Scientist: The target is a bacterial GAF domain-containing protein: MHALHFSASDKAALYREVLPQIESVVADEADWVANLANTAAVLKEAFGWFWVGFYLVDTRSDELVLAPFQGPLACTRIPFGRGVCGQAWAKGETVVVKDVNAHPDHIACSSLSRSEIVVPLFSDGRCIGVLDADSEHLAQFDETDALYLGELAKILEKRFEASRQAV

The starting nanobody, numbered sequentially like the target, is: QVQLVESGGALVQPGGSLRLSCAASGFTSSESAVSWYRQAPGKEREWVAAINPRSAGTSYEDSVKGRFTISRDDARNTVYLQMNSLKPEDTAVYYCARRAYLNGINQRYWGQGTQVTVSS

Backbone model:
Amino acid sequence: MHALHFSASDKAALYREVLPQIESVVADEADWVANLANTAAVLKEAFGWFWVGFYLVDTRSDELVLAPFQGPLACTRIPFGRGVCGQAWAKGETVVVKDVNAHPDHIACSSLSRSEIVVPLFSDGRCIGVLDADSEHLAQFDETDALYLGELAKILEKRFEASRQAV
Amino acid sequence: QVQLVESGGALVQPGGSLRLSCAASGFTSSESAVSWYRQAPGKEREWVAAINPRSAGTSYEDSVKGRFTISRDDARNTVYLQMNSLKPEDTAVYYCARRAYLNGINQRYWGQGTQVTVSS
């Protein structure tokens, strides 16, 4: 396990420091759940967001189900197309919400959340889950976050493929 | 060579109805979600609706909820958008989109679009 290093104050520079470290951490581990858990932990430590974690698609129930996260208690299940997470899943695109209280069909799992970004993860052209980050501040997330969290999603997608091959 | 072909766009009066079709070919799997987008003149392309590939799950942009219905015919590899109670603000080029994994790349593919005009 590599020692983590976070020295940059600029958001883009911090992502450029953090993403290679996450890539190194997840490359050393084959287990999908462990890698999601460590990814959430690194992001929480580096960026200090109110909540950061994952939801994974359960095709039997057609819902996102809570997976590893850092932060307070969250909704355990989110239907396809509902809330920011369900919308990111349905759109197959990153959704950036500047103000959750002004967002249509927001699911309020916490009254302290003010802004949110949700990034979908893919395997074989279908969404397998989402990365979700919430902040207690308005407009915490922008196109810089969408860019770098999108690159992180690609790193994690590769690890998902590797985990499917593990016996 | 994947292909998406939209059809059914027309000029229609406010309050009218229209049904769009999105025919897909060349995709190796029908398991990816299919979405409709629209682009009004001078505006960015916006998401309208999506249908989950394996379930009855559907999702709609808030301004079309209750008026538009997305559906799927897997045997014909075709997705439909039924548009009722059309408004002038629904005027746009409508596109369907679908993700596919081809040559090691997971990306979204677009049709050429079909024009919907709601006269005011």
């Amino acid at each position: 396990m590599h020692a983590l290093h976070f020295s940059a104050s600029d958001k883009a520079a911090l992502y450029r420091e953090v993403l290679p470290q996450i890539e190194s951490v997840v490359a050393d581990e084959a287990d999908w759940v462990a890698n999601l858990a460590n990814t959430a932990a690194v992001l929480k430590e580096a960026f200090g967001w109110f909540w950061v974690g994952f939801y994974l698609v359960d095709t039997r129930s057609d819902e996102l189900v809570l997976a590893p996260f850092q932060g307070p208690l969250a909704c355990t299940r989110i239907p396809f197309g509902r809330g920011v997470c369900g919308q990111a899943w349905a759109k197959g695109e990153t959704v950036v919400v500047k103000d959750v209280n002004a967002h249509p069909d927001h699911i309020a799992c916490s009254s302290l959340s003010r802004s949110e970004i949700v990034v979908p993860l893919f395997s074989d052209g279908r969404c397998i889950g989402v990365l979700d980050a919430d902040s207690e501040h308005l407009a915490q997330f922008d196109e810089t976050d969408a860019l770098y969290l999108g690159e992180l999603a690609k790193i994690l997608e590769k690890r998902f493929e590797a985990s499917r091959q593990a016996v | 060579q994947v292909q998406l072909v939209e059809s059914g766009g027309a000029l229609v009066q406010p309050g009218g109805s229209l049904r769009l079709s999105c025919a897909a070919s060349g995709f190796t799997s029908s398991e990816s979600a299919v979405s409709w987008y629209r682009q009004a003149p001078g505006k960015e392309r916006e998401w309208v609706a999506a249908i989950n590939p394996r379930s009855a799950g559907t999702s709609y942009e808030d301004s079309v909820k209750g008026r538009f219905t997305i559906s799927r015919d897997d045997a014909r590899n075709t997705v439909y958008l039924q548009m009722n109670s059309l408004k002038p603000e629904d005027t746009a080029v409508y596109y369907c989109a679908r993700r596919a994994y081809l040559n090691g790349i997971n990306q979204r593919y677009w049709g050429q679009g079909t024009q919907v005009t709601v006269s005011s």

All structures and binding effects here are computed predictions, not experimental measurements.

How would binding shift if the binder took on T58→D in CDR2 and N106→R in CDR3?

Colleague: It would probably weaken sharply. In the starting design, binder T58 grazes target F80 and binder N106 rests against F122 on a target strand. The variant has no reliable pose, so its contacts are unknown and neither mutation can be singled out.

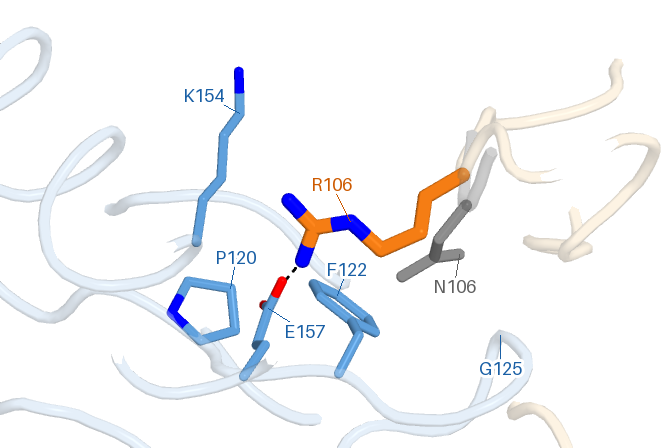
Binder N106→R near target F122 and E157, with the old side chain gray, the new one orange and target residues blue. Each close-up shows one of several predicted models, with close polar atoms joined by dashes; some don't hold up in repeat predictions, and the text doesn't count them.

Scientist: Are S32→N in CDR1 and R99→Y in CDR3 expected to increase affinity?

Colleague: No, a decrease is expected. Binder S32 only brushes target G125, while R99 hydrogen-bonds to the target's G92 backbone and lies against its F122 and G125. Where the replacements sit is uncertain.

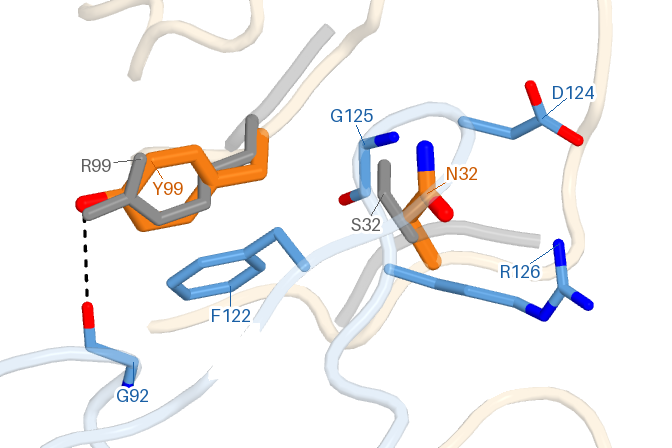
Binder R99→Y and S32→N near target G92, F122 and G125.

Scientist: Rate R99→F with R108→D, both in CDR3: helps, hurts, or neutral?

Colleague: Hurts badly, in the prediction. Binder R108 hydrogen-bonds to the target backbone at K91 and G92 and forms a salt bridge with target E93. Aspartate could repel that glutamate, and phenylalanine cannot make R99's side-chain hydrogen bond. Without a dependable pose, both explanations are inferences.

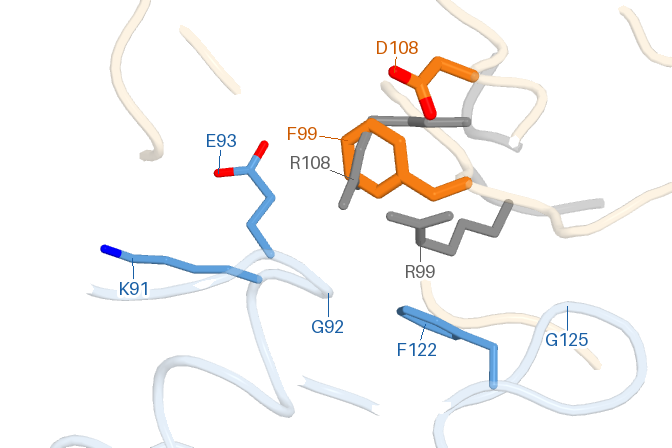
Binder R108→D and R99→F, laid onto the earlier design's pose, near target K91, E93 and F122.

Scientist: Is G57→Y in CDR2, together with R108→K, likely to hurt the interaction?

Colleague: Yes, it likely hurts a great deal. Lysine keeps the charge, but may not span the target's backbone and E93 as arginine's branched tip does. Tyrosine also adds bulk where G57 skims target D62 and F80. No clear binding geometry emerges to separate these possibilities.

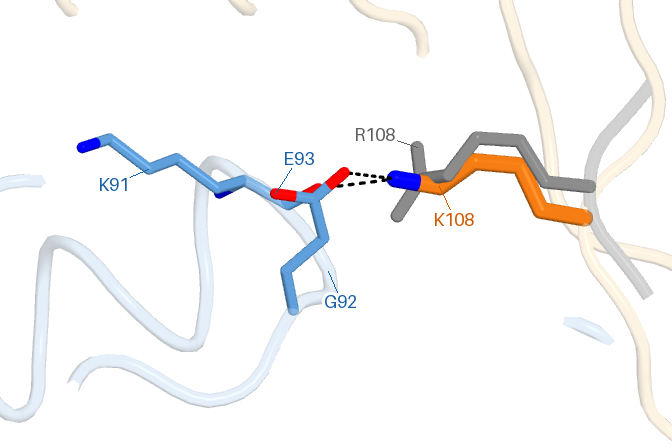
Binder R108→K beside target K91, G92 and E93.

Scientist: Do G57→L and R108→G make the association less stable?

Colleague: Yes, it is predicted to be much less stable. Glycine removes the side chain that holds target K91, G92 and E93, and leucine might crowd the space around binder position 57. This variant cannot be placed confidently either.

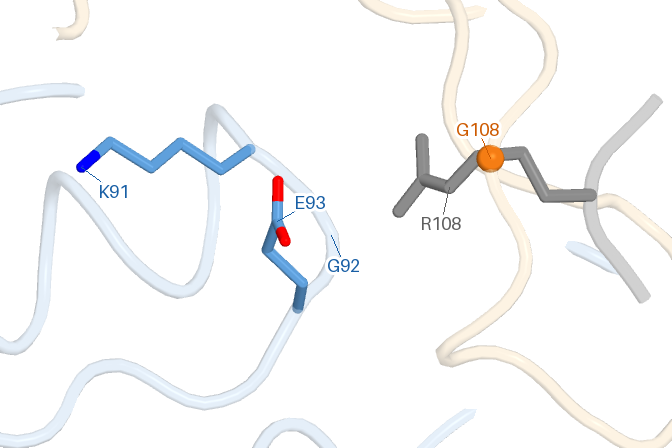
Binder R108→G beside target K91, G92 and E93.

Scientist: Where does the variant with S55→K in CDR2 and R108→L land relative to the running best?

Colleague: Below it in predicted binding. Binder S55 hydrogen-bonds to target D62. Lysine might seem suited to that acid, but there is no trustworthy pose to show them pairing, and leucine cannot supply R108's polar contacts.

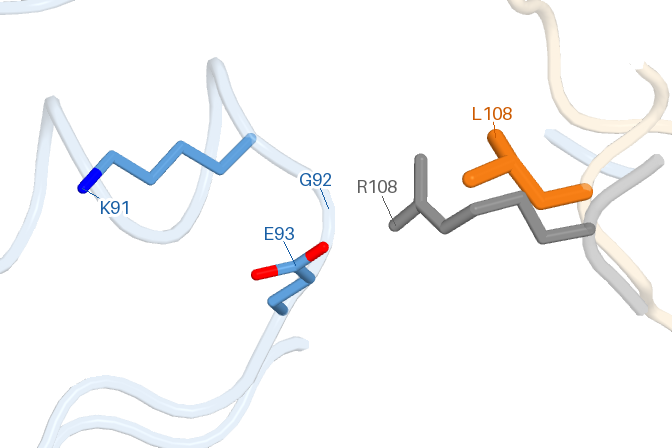
Binder R108→L beside target K91, G92 and E93.

Scientist: How would binding shift with R99→Y and A100→L in CDR3?

Colleague: It would probably not shift. Tyrosine preserves the hydrogen bond to target G92 and the packing against F122 and G125, suggesting that binder position 99 can do without a charge. Leucine, like alanine, hardly reaches target G125. Added contacts, including binder S32 against target R126, bring no net gain.

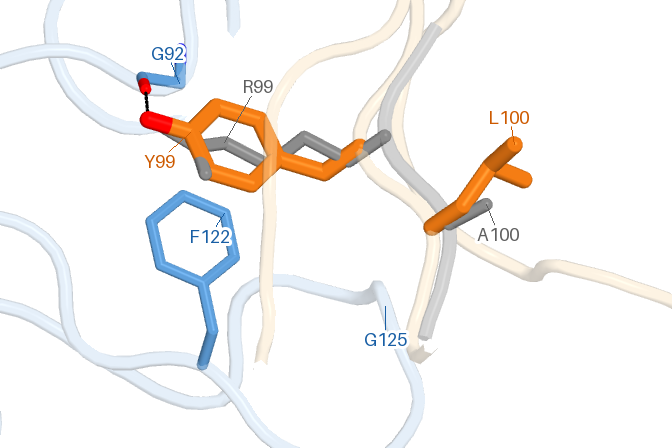
Binder R99→Y and A100→L near target G92, F122 and G125.

Scientist: Is R99→Y expected to increase affinity when paired with T58→F?

Colleague: No, a decrease is expected. A large ring replaces a threonine that just grazes target F80, and the pose becomes uncertain. Since R99→Y is tolerated alongside A100→L, suspicion falls on T58→F, though it is not tested alone.

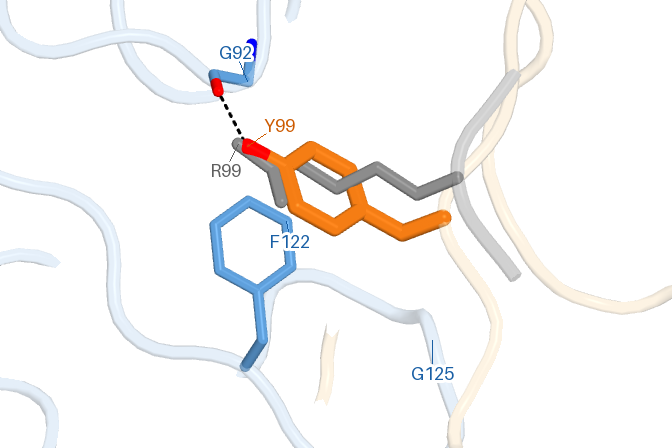
Binder R99→Y near target G92, F122 and G125.

Scientist: Rate S32→Y in CDR1 with R54→Q in CDR2: helps, hurts, or neutral?

Colleague: Helps, by prediction, and both mutations enter the running best. Where serine only brushes target G125, tyrosine lies against G125 and R126 and hydrogen-bonds to the latter. Binder Q54 lightly touches target T59, whereas R54 has no steady partner. Tyrosine's reach plausibly outweighs binder S59 losing its hold on target G81, but the credit belongs to the pair.

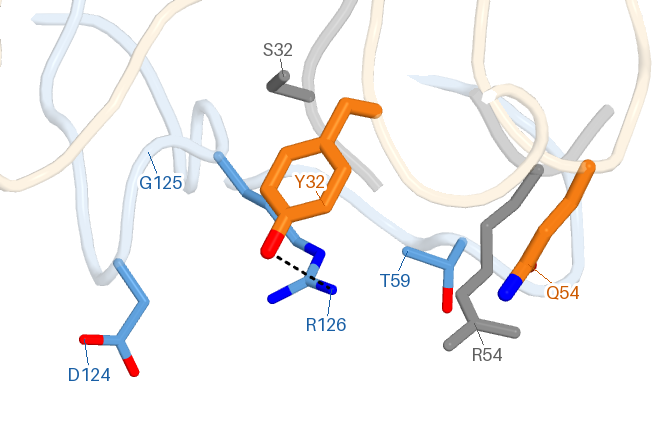
Binder S32→Y and R54→Q with target T59, G125 and R126.

Scientist: Is adding A33→V in CDR1 and N52→S in CDR2 likely to hurt the interaction?

Colleague: No, it is predicted to help greatly, and both are carried forward. Valine reaches target F80, where alanine makes no lasting contact. Serine keeps asparagine's hydrogen bond to target D62 and its contact with F80, and now also nestles against that aspartate. Together they may fit this patch more snugly, although binder S55 loses its hydrogen bond to target D62, and the binder's own D62 leaves target P104.

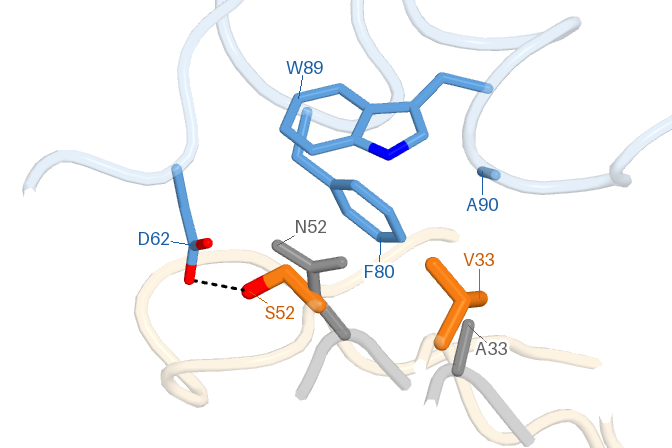
Binder N52→S and A33→V with target D62, F80, W89 and A90.

Scientist: Do S59→G in CDR2 and N106→I make the association less stable?

Colleague: Yes, the modelled association is far less stable. Local contacts hardly explain it: binder position 59 stays marginal near target F80 and G81, and isoleucine still meets target F122. Elsewhere, despite some new contacts, target R126 loses both its salt bridge with binder E31 and its hydrogen bond with Y32, which may be the real cost.

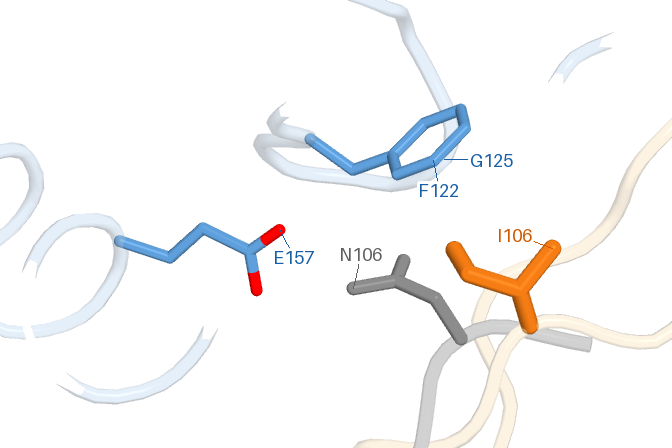
Binder N106→I near target F122, G125 and E157.

Scientist: Where does the variant with N106→R and R108→Y land relative to the running best?

Colleague: Far below it in computed binding. Binder R106 stays against target F122 and adds a hydrogen bond to the P120 backbone and a salt bridge with E157. Binder Y108 hydrogen-bonds to target E93, but gives up arginine's salt bridge and packing there, along with the bond to the K91 backbone. New polar contacts need not add up to a better design.

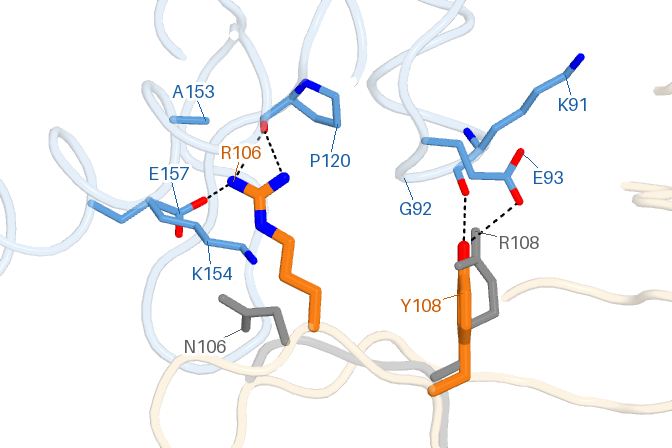
Binder N106→R and R108→Y with target K91, E93, P120 and E157.

Scientist: How would binding shift with A100→V and Y101→M in CDR3?

Colleague: It would probably stay about the same, so neither is kept. Valine, like alanine, only skims target G125. Methionine settles against target D124, which tyrosine merely brushes in the running best, while binder R108 loses its packing against target E93.

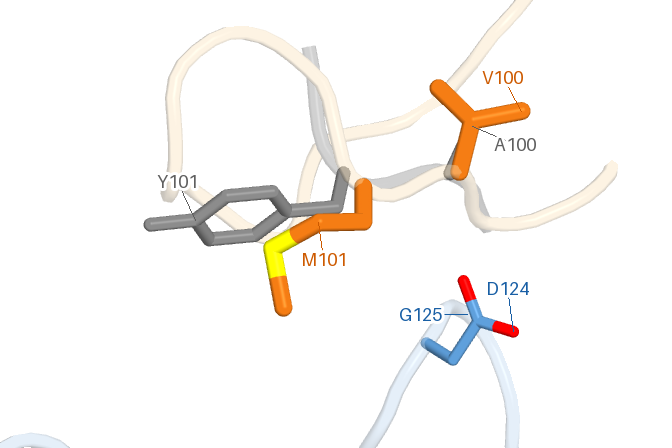
Binder Y101→M and A100→V near target D124 and G125.

Scientist: Is R99→I alone expected to increase affinity?

Colleague: Yes, an increase is expected, and this becomes the running best. Isoleucine keeps the packing against target F122 and G125 without the hydrogen bond to G92. A compact hydrophobic side chain may suit that aromatic surface better than a flexible, charged one. The gain comes even though binder R108 loses its salt bridge and packing with target E93.

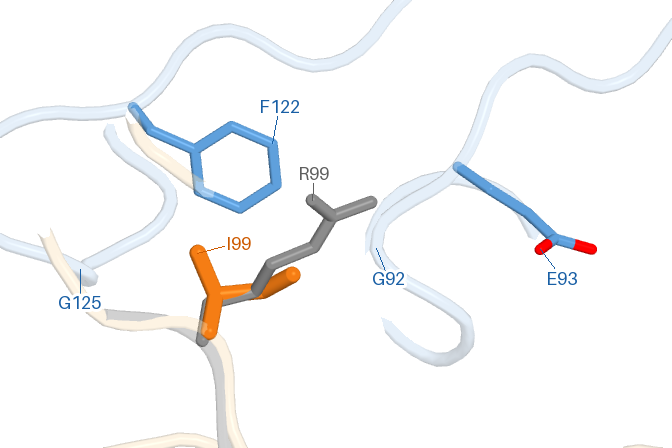
Binder R99→I with target G92, E93, F122 and G125.

Scientist: Rate R98→W in CDR3 with N106→R: helps, hurts, or neutral?

Colleague: Hurts severely, as modelled. Tryptophan loses R98's faint contact with target D124 and G125. Binder R106 again meets target F122 and E157, but lacks the hydrogen bond that N106 now makes to the G125 backbone. Binder S55 also loses a bond to the backbone of target R60. Every variant containing N106→R fares much worse, though each carries a second mutation.

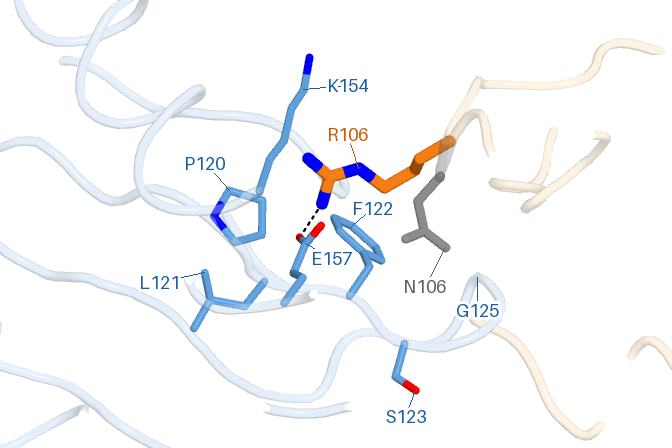
Binder N106→R near target F122, G125 and E157.

Scientist: Which design is best overall?

Colleague: The one carrying S32→Y, A33→V, N52→S, R54→Q and R99→I. It has a confidently modelled interface and far better predicted binding than the start: QVQLVESGGALVQPGGSLRLSCAASGFTSSEYVVSWYRQAPGKEREWVAAISPQSAGTSYEDSVKGRFTISRDDARNTVYLQMNSLKPEDTAVYYCARIAYLNGINQRYWGQGTQVTVSS

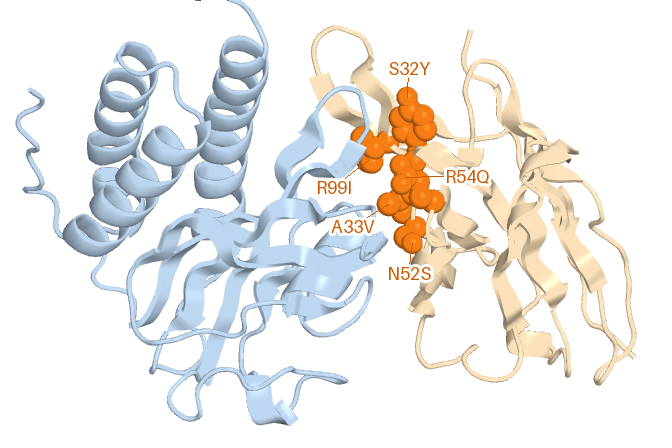
The final complex, with the target pale blue, the binder pale orange and side chains that differ from the start as orange spheres.

Scientist: What does this target want from a binder?

Colleague: The predictions favor compact hydrophobic side chains against the target's phenylalanines: binder I99 at F122 and V33 at F80. Around target R126, they favor an acid at binder position 31 and a hydrogen-bonding aromatic at 32. Near target D62, they favor small residues, namely binder S52, S55 and G57. Framework W47 and CDR2 A50 add packing against the target helix at K91 and A90. Of the retained mutations, only R99→I is shown to help by itself.

They also favor keeping binder N106 and R108, whose polar side chains bond to the target backbone at G125 and at K91 and G92, respectively. The salt bridge to target E93 appears dispensable, yet every variant replacing either binder residue fares worse. Those replacements are best avoided, as are bulk at position 57 and aspartate or phenylalanine at 58, with the caution that all this evidence comes from paired mutations.